# Fitting a minibinder to a phage-related protein

The starting design is a 74-residue minibinder with three helices, set against a bacterial phage-related protein. The target sequence may be just one domain of that protein.

Target: MGKYIVLYYRDYKGKSEVLNFILKANEPCQAKIFNQIDHLKEYGLSGHNPSLRKLSGTPLWEARILGKDNIRLFCATIDSKVVIFHVFFKKRQKTPSQEISIALIRYKDLVDR

Starting binder: MEDLEELVERLAEAIVRYYARTRNADGPSAERSMVQQVVEMARSVTDGDESEEEIRRLASRFVARYLRELRRRR

Folding the sequences together gives this model.
Amino acid sequence: MGKYIVLYYRDYKGKSEVLNFILKANEPCQAKIFNQIDHLKEYGLSGHNPSLRKLSGTPLWEARILGKDNIRLFCATIDSKVVIFHVFFKKRQKTPSQEISIALIRYKDLVDR
Amino acid sequence: MEDLEELVERLAEAIVRYYARTRNADGPSAERSMVQQVVEMARSVTDGDESEEEIRRLASRFVARYLRELRRRR
């Protein structure tokens, strides 16, 4: 009954590392990710949602999933659908530029198809 | 890499657990919602060759199985 379709990025072989991450996550993490996906289905990408932030200079939005393990989703709207391009655990020693680059490469791959 | 049946089974298990943890997992309306969510997720990662009918049949079977498992655990 949500207002928006949510899709999971697939590479050229049809594999989704996003979905694989979700399925491998422990149950509390899965529940939080599914809850965020439910909100995306209902409300889409909006600056009015405090868990969402537009990444300046890119088409991407970041969803922050806080808890014992901090999780980030990188998403964008393409053709009125919300596509999740990347999901990862936020760690202090990891630069966000690497994760952003992964999501941007996947975004470009999808739009260039 | 997973064949379709394995993928749908893993999705069904994850979705049933999610509903049991965070929502009402009881009743035909909840079961239909779980099946629909499994179908949507599986279709997002499969080729256009797999029919929605086959995915839905698998999803219905696995969701029903995991719901029966939940009822036994109480």

Along the binder's first helix, R10 and L11 lean on target L23, with L11 also reaching target L19, while A14, I15 and Y18 gather around target F34. From the second helix, M41, S44 and V45 cover a patch made of target L7, Y8, R10, L19 and F34. Salt bridges link binder R21, R23, E40 and D47 to target E27, D38, K41 and R10, respectively.

All structures and outcomes here come from computed comparisons, not measurements. Each mutant is built on the best binder so far, called the parent, and judged against it.

## The first helix and positions off the interface

Y18E is predicted to underperform the parent by a wide margin. The tyrosine lies across target A31, F34 and N35 and hydrogen-bonds to target D38. The mutant cannot be placed reliably, so its contacts are unknown, but trading an aromatic ring for a negative charge beside an aspartate is a likely problem.

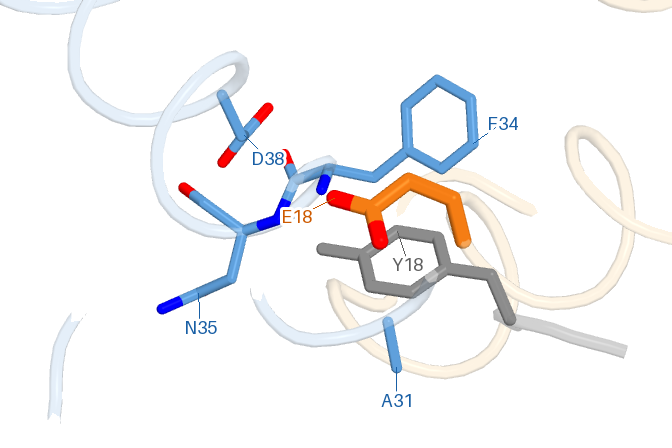
Y18E beside target A31, F34, N35 and D38, with the old side chain in gray, the new one in orange and target residues in blue. Each close-up shows one of several predicted models, with close polar atoms joined by dashes; the discussion ignores those that don't recur across predictions.

Here E13L/R43I/L58Q raises predicted binding, and the mutant becomes the parent. These positions, one on each helix, make no lasting contact with the target before or after. Elsewhere, binder L11 lets go of target L19 and binder R21 loses its salt bridge, so the contacts do not explain the gain.

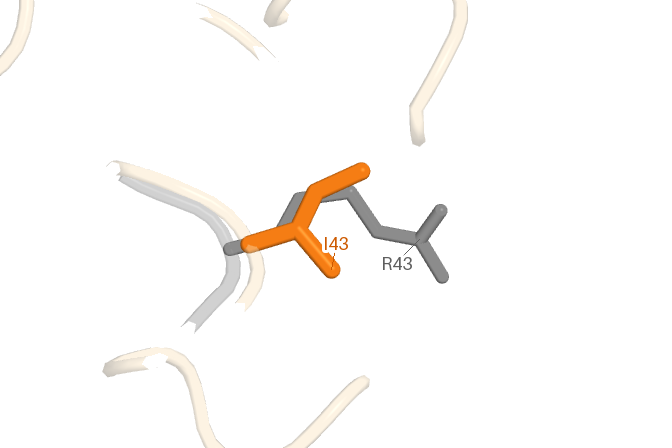
R43I, with no target residue near enough to draw.

## Around target F34, D38 and K41

Q37S yields a binder expected to grip the target more firmly, and it is carried forward. The glutamine on the second helix grazes target F34, D38 and K41, whereas serine only brushes K41. A shorter side chain may ease crowding here.

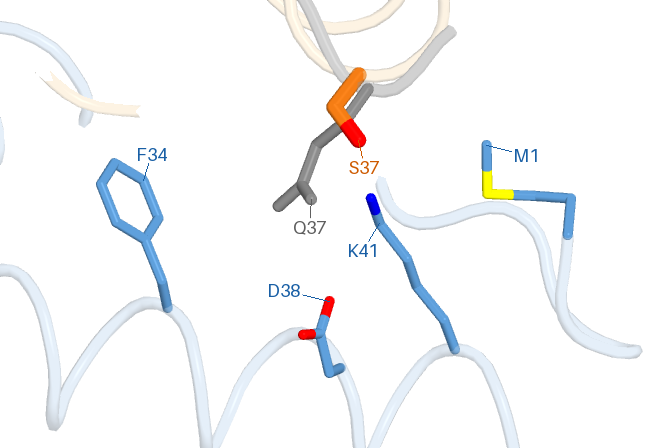
Q37S with target M1, F34, D38 and K41.

For I15R, predicted affinity is badly compromised. Arginine still rests on target F34 and adds a salt bridge to target D38, but it brings positive charge near target K41, and binder Y18 stops packing against D38. The bridge probably cannot repay the cost of putting a charge in a hydrophobic spot.

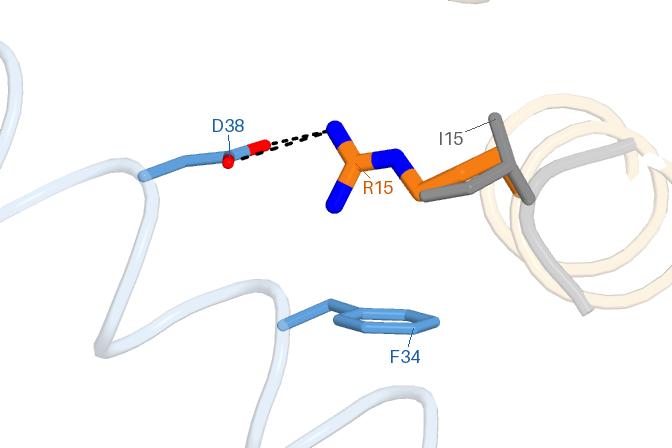
I15R with target F34 and D38.

The computed binding outcome for I15M/E40L/D47S is a loss. Methionine keeps the contact with target F34, but the salt bridges from binder E40 to target K41 and from binder D47 to target R10 disappear. Those missing pairs are a plausible cause, though methionine may also fit less well.

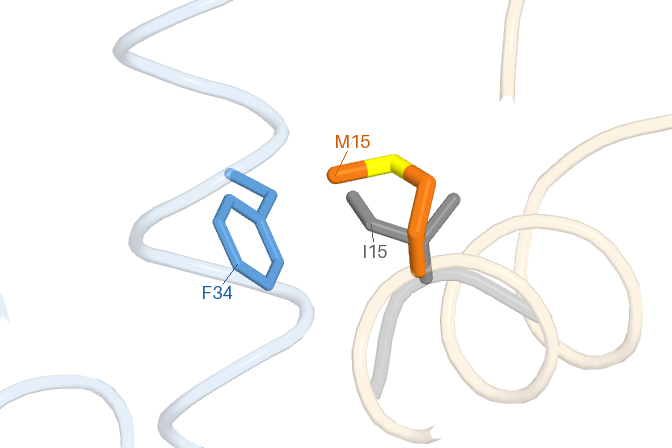
I15M against target F34.

## The end of the first helix and its loop

R17W/R21K/R23S is predicted to fall far short of the parent. In the parent, R17 rests on target E27, R21 lies against target P28, and R23 pairs with target D38. The mutant has no dependable placement to inspect. Removing positive charge opposite these acidic residues may matter, but no single mutation can be blamed.

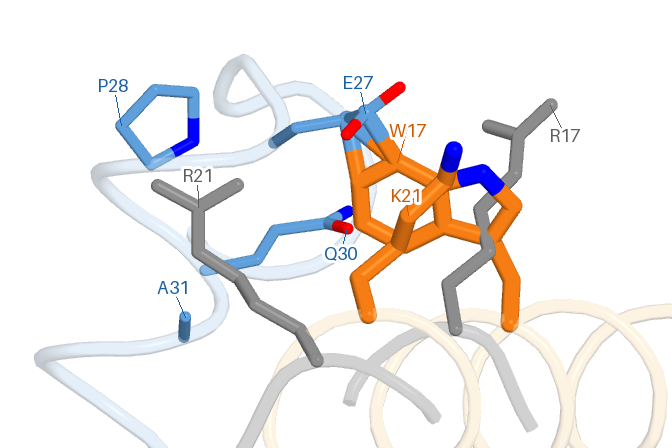
R17W/R21K with target E27, P28, Q30 and A31.

## Along target L19 and L23

Here L7F/Y18F/V45T keeps predicted binding about steady, and the parent stays. Binder F7 settles onto target L19 and L23, where leucine only skimmed L23. Binder F18 keeps the ring's contacts with target A31, F34 and N35 but loses D38, hydrogen bond included, while binder R23 gains a hydrogen bond to N35. Threonine at 45 gives up valine's hold on target R10 and L19. The gains and losses may simply cancel.

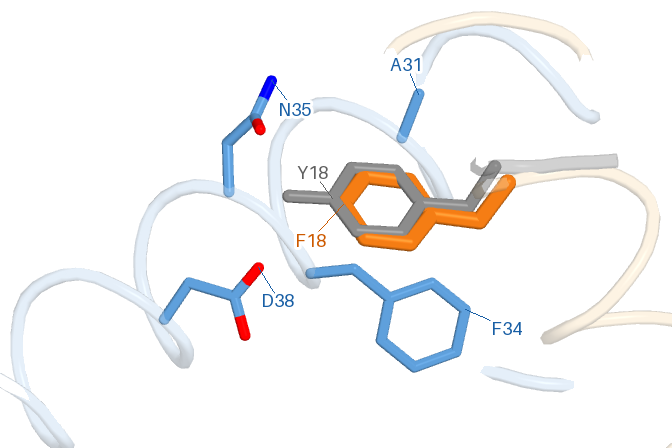
Y18F with target A31, F34, N35 and D38.

V45F gives a binder modelled to hold the target less firmly. At the end of the second helix, valine fits against target R10 and L19. Phenylalanine leaves R10 and spreads across target K15, S16, L19 and N20, while the distant binder R21 comes off target P28. The ring may be bulky enough to shift how the binder sits.

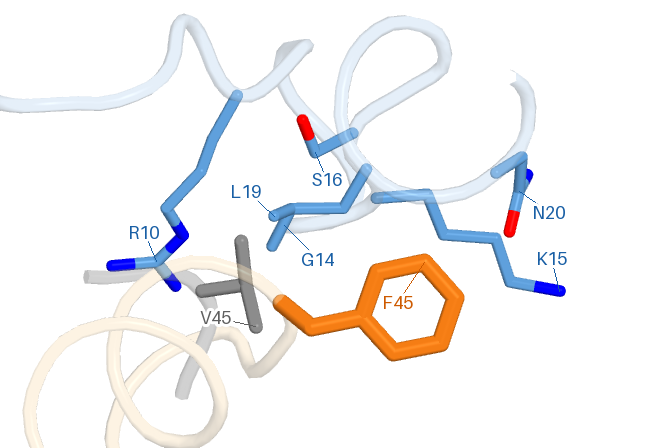
V45F with target R10, G14, K15, S16, L19 and N20.

Predicted affinity for R10Q/L11F/Q36E is sharply reduced. Binder position 10 stays on target L23, and F11 touches target L19 as well as L23, while binder V45 loses L19. At binder position 36, packing against target M1 fades to a light touch. These modest shifts do not readily account for so large a drop.

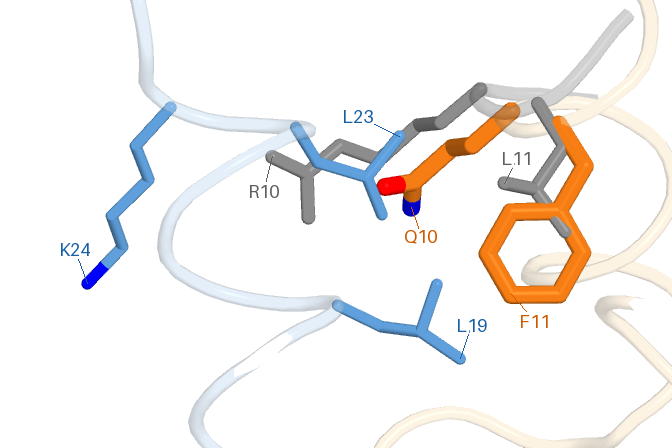
R10Q/L11F with target L19, L23 and K24.

For L11W/R21E/V45A, the computed result is a large loss of binding. Tryptophan reaches beyond target L23 to L19, I22 and F34, but alanine retains only a trace of valine's packing, on target L19. Binder position 21, formerly against target P28, now holds a negative charge near target E27. Repulsion, a gap at 45 and crowding at 11 could each contribute.

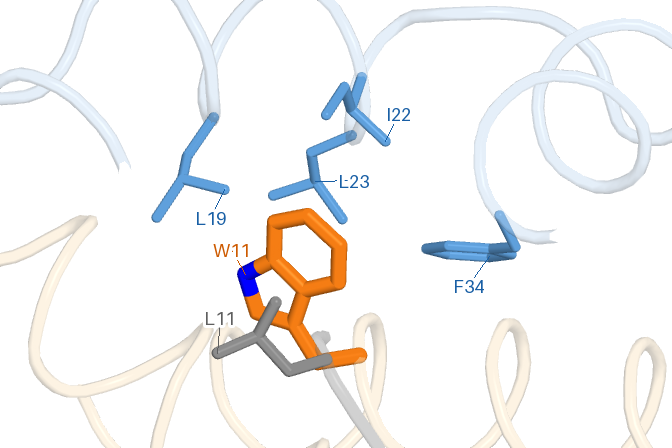
L11W with target L19, I22, L23 and F34.

## Beside the loop carrying target R10

V8I/T46S/D49T is predicted to outperform the parent and takes its place. Binder positions 8 and 49 have no stable target contact in either form. In the loop after the second helix, T46 makes a backbone hydrogen bond with target R10, which S46 merely grazes. The contacts leave this gain unexplained, though the binder's own packing or loop shape might be involved.

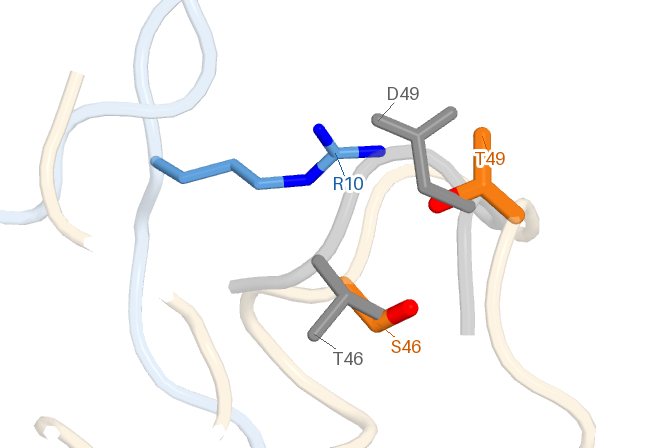
T46S/D49T near target R10.

Here I15A/S37D/V45A greatly lowers predicted binding. Binder A15 no longer reaches target F34, and A45 only skims target R10, G14 and L19. Binder D37 turns a faint contact with target K41 into a salt bridge, and binder S44 gains a backbone hydrogen bond to target R10. The polar additions apparently cannot replace the lost hydrophobic packing.

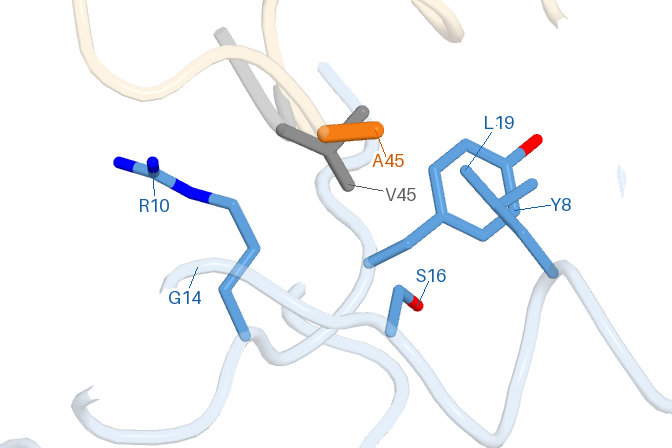
V45A with target Y8, R10, G14, S16 and L19.

## Across the hydrophobic face

I15R, made on the current parent, yields a binder expected to grip less firmly. As before, arginine contacts target F34, pairs with D38 and sits near the positive K41, while binder Y18 loses its packing on D38. A new backbone hydrogen bond between binder V45 and target R10 does not appear to compensate.

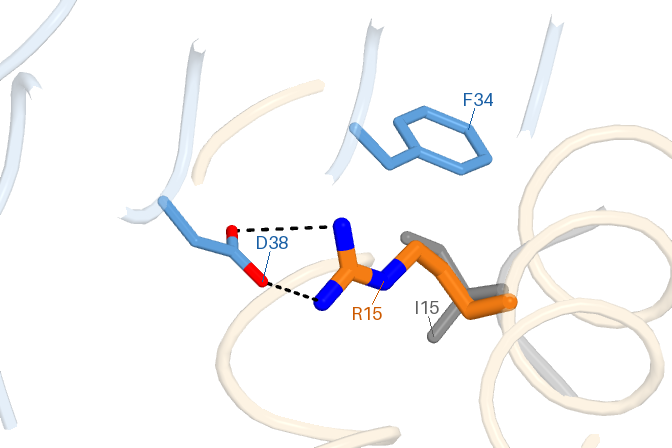
I15R beside target F34 and D38.

With L11F, predicted affinity is essentially unaltered, so leucine stays. The ring adds target L19 to the contact with L23, but binder V45 loses L19, which looks like an even trade. Binder M1 also meets target K15, and binder S37 hydrogen-bonds to target K41. This suggests that L11F alone did not cause the drop with R10Q/L11F/Q36E, although the parent has since changed.

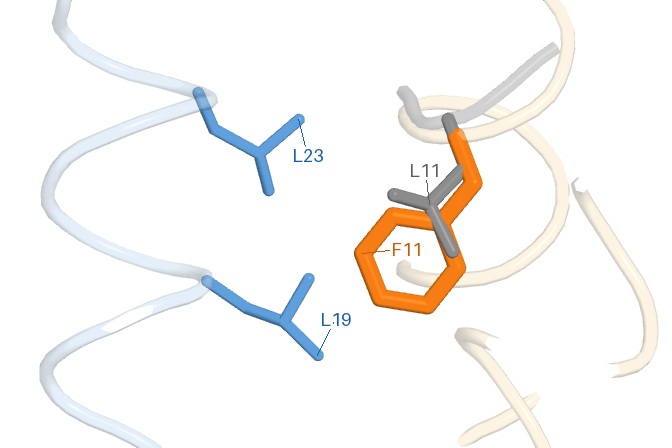
L11F with target L19 and L23.

The modelled binding outcome for I15R/Q36D/L67V is a loss. Binder D36 picks up target M1, and position 67 stays clear of the target. Arginine again touches target F34 and bridges to D38, and binder Y18 again loses its packing there. No close approach to target K41 appears this time, so disturbed packing is a more consistent explanation for arginine's showing than repulsion.

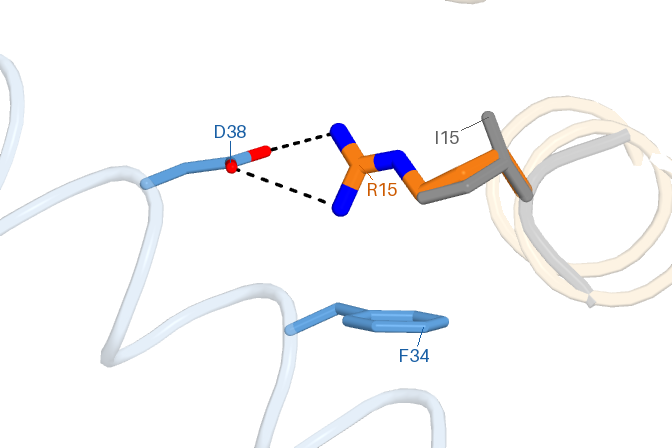
I15R next to target F34 and D38.

I15M/Y18L/R23A is predicted to trail the parent by a long way. Methionine stays on target F34, but binder L18 keeps only target A31 and F34, and binder A14 slips off F34. Target D38 loses both the tyrosine's hydrogen bond and the arginine's salt bridge, which probably compounds the thinner packing.

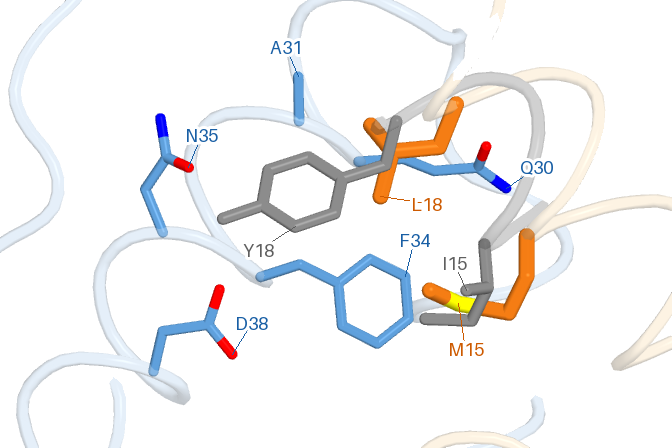
I15M/Y18L with target Q30, A31, F34, N35 and D38.

Here I15Y/R17N/V45H lowers predicted binding. Binder Y15 and N17 preserve the contacts with target F34 and E27, respectively. Histidine keeps target L19 but exchanges packing on target R10 for a backbone hydrogen bond, and binder S44 gains one to the same arginine. The contacts give no clear cause, though rings may fit less neatly than isoleucine and valine.

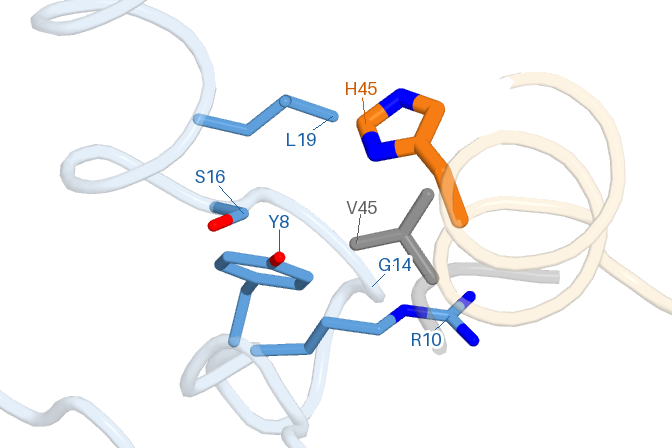
V45H with target Y8, R10, G14, S16 and L19.

## The whole interface

The best design carries V8I/E13L/Q37S/R43I/T46S/D49T/L58Q. It is predicted to bind far better than the start, and its interface is modelled with confidence.

Final binder: MEDLEELIERLALAIVRYYARTRNADGPSAERSMVQSVVEMAISVSDGTESEEEIRRQASRFVARYLRELRRRR

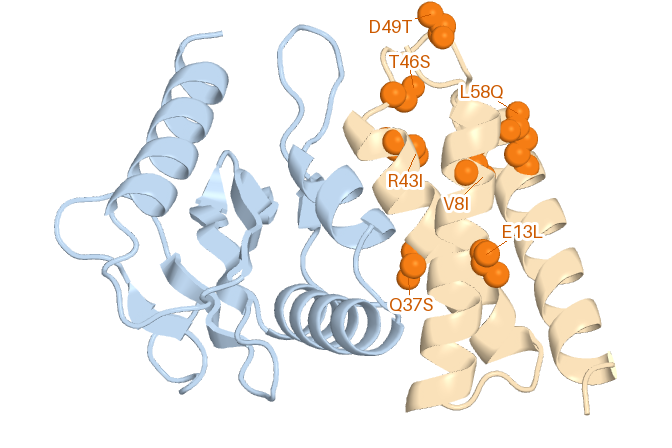
The final complex, with the target in pale blue, the binder in pale orange and side chains that differ from the start as orange spheres.

The predictions favor preserving the central contacts and making changes at or beyond the edge of the interface. Among the gains, only the small serine at binder position 37 is tested alone.

Target F34 is best served by binder A14, I15, Y18 and M41. Position 15 appears to want a branched, medium-sized hydrophobic side chain. Arginine lowers predicted binding by itself, and every combination containing alanine, methionine or tyrosine there also loses ground. Position 18 favors an aromatic ring, with tyrosine adding a hydrogen bond to target D38 and phenylalanine tolerated in one combination.

Against target R10 and L19, position 45 favors something the size of valine, with threonine tolerated in that same combination. Against target L23, position 11 accepts leucine or phenylalanine. The best design also keeps binder R23 opposite target D38 and binder E40 opposite target K41, although neither is mutated alone.

The predictions argue against an acid at binder position 18, a positive charge at 15, a bulky ring at 45, and shrinking 15 and 45 together. On this target, an added salt bridge or a wider spread of contacts does not seem worth disturbing the hydrophobic fit.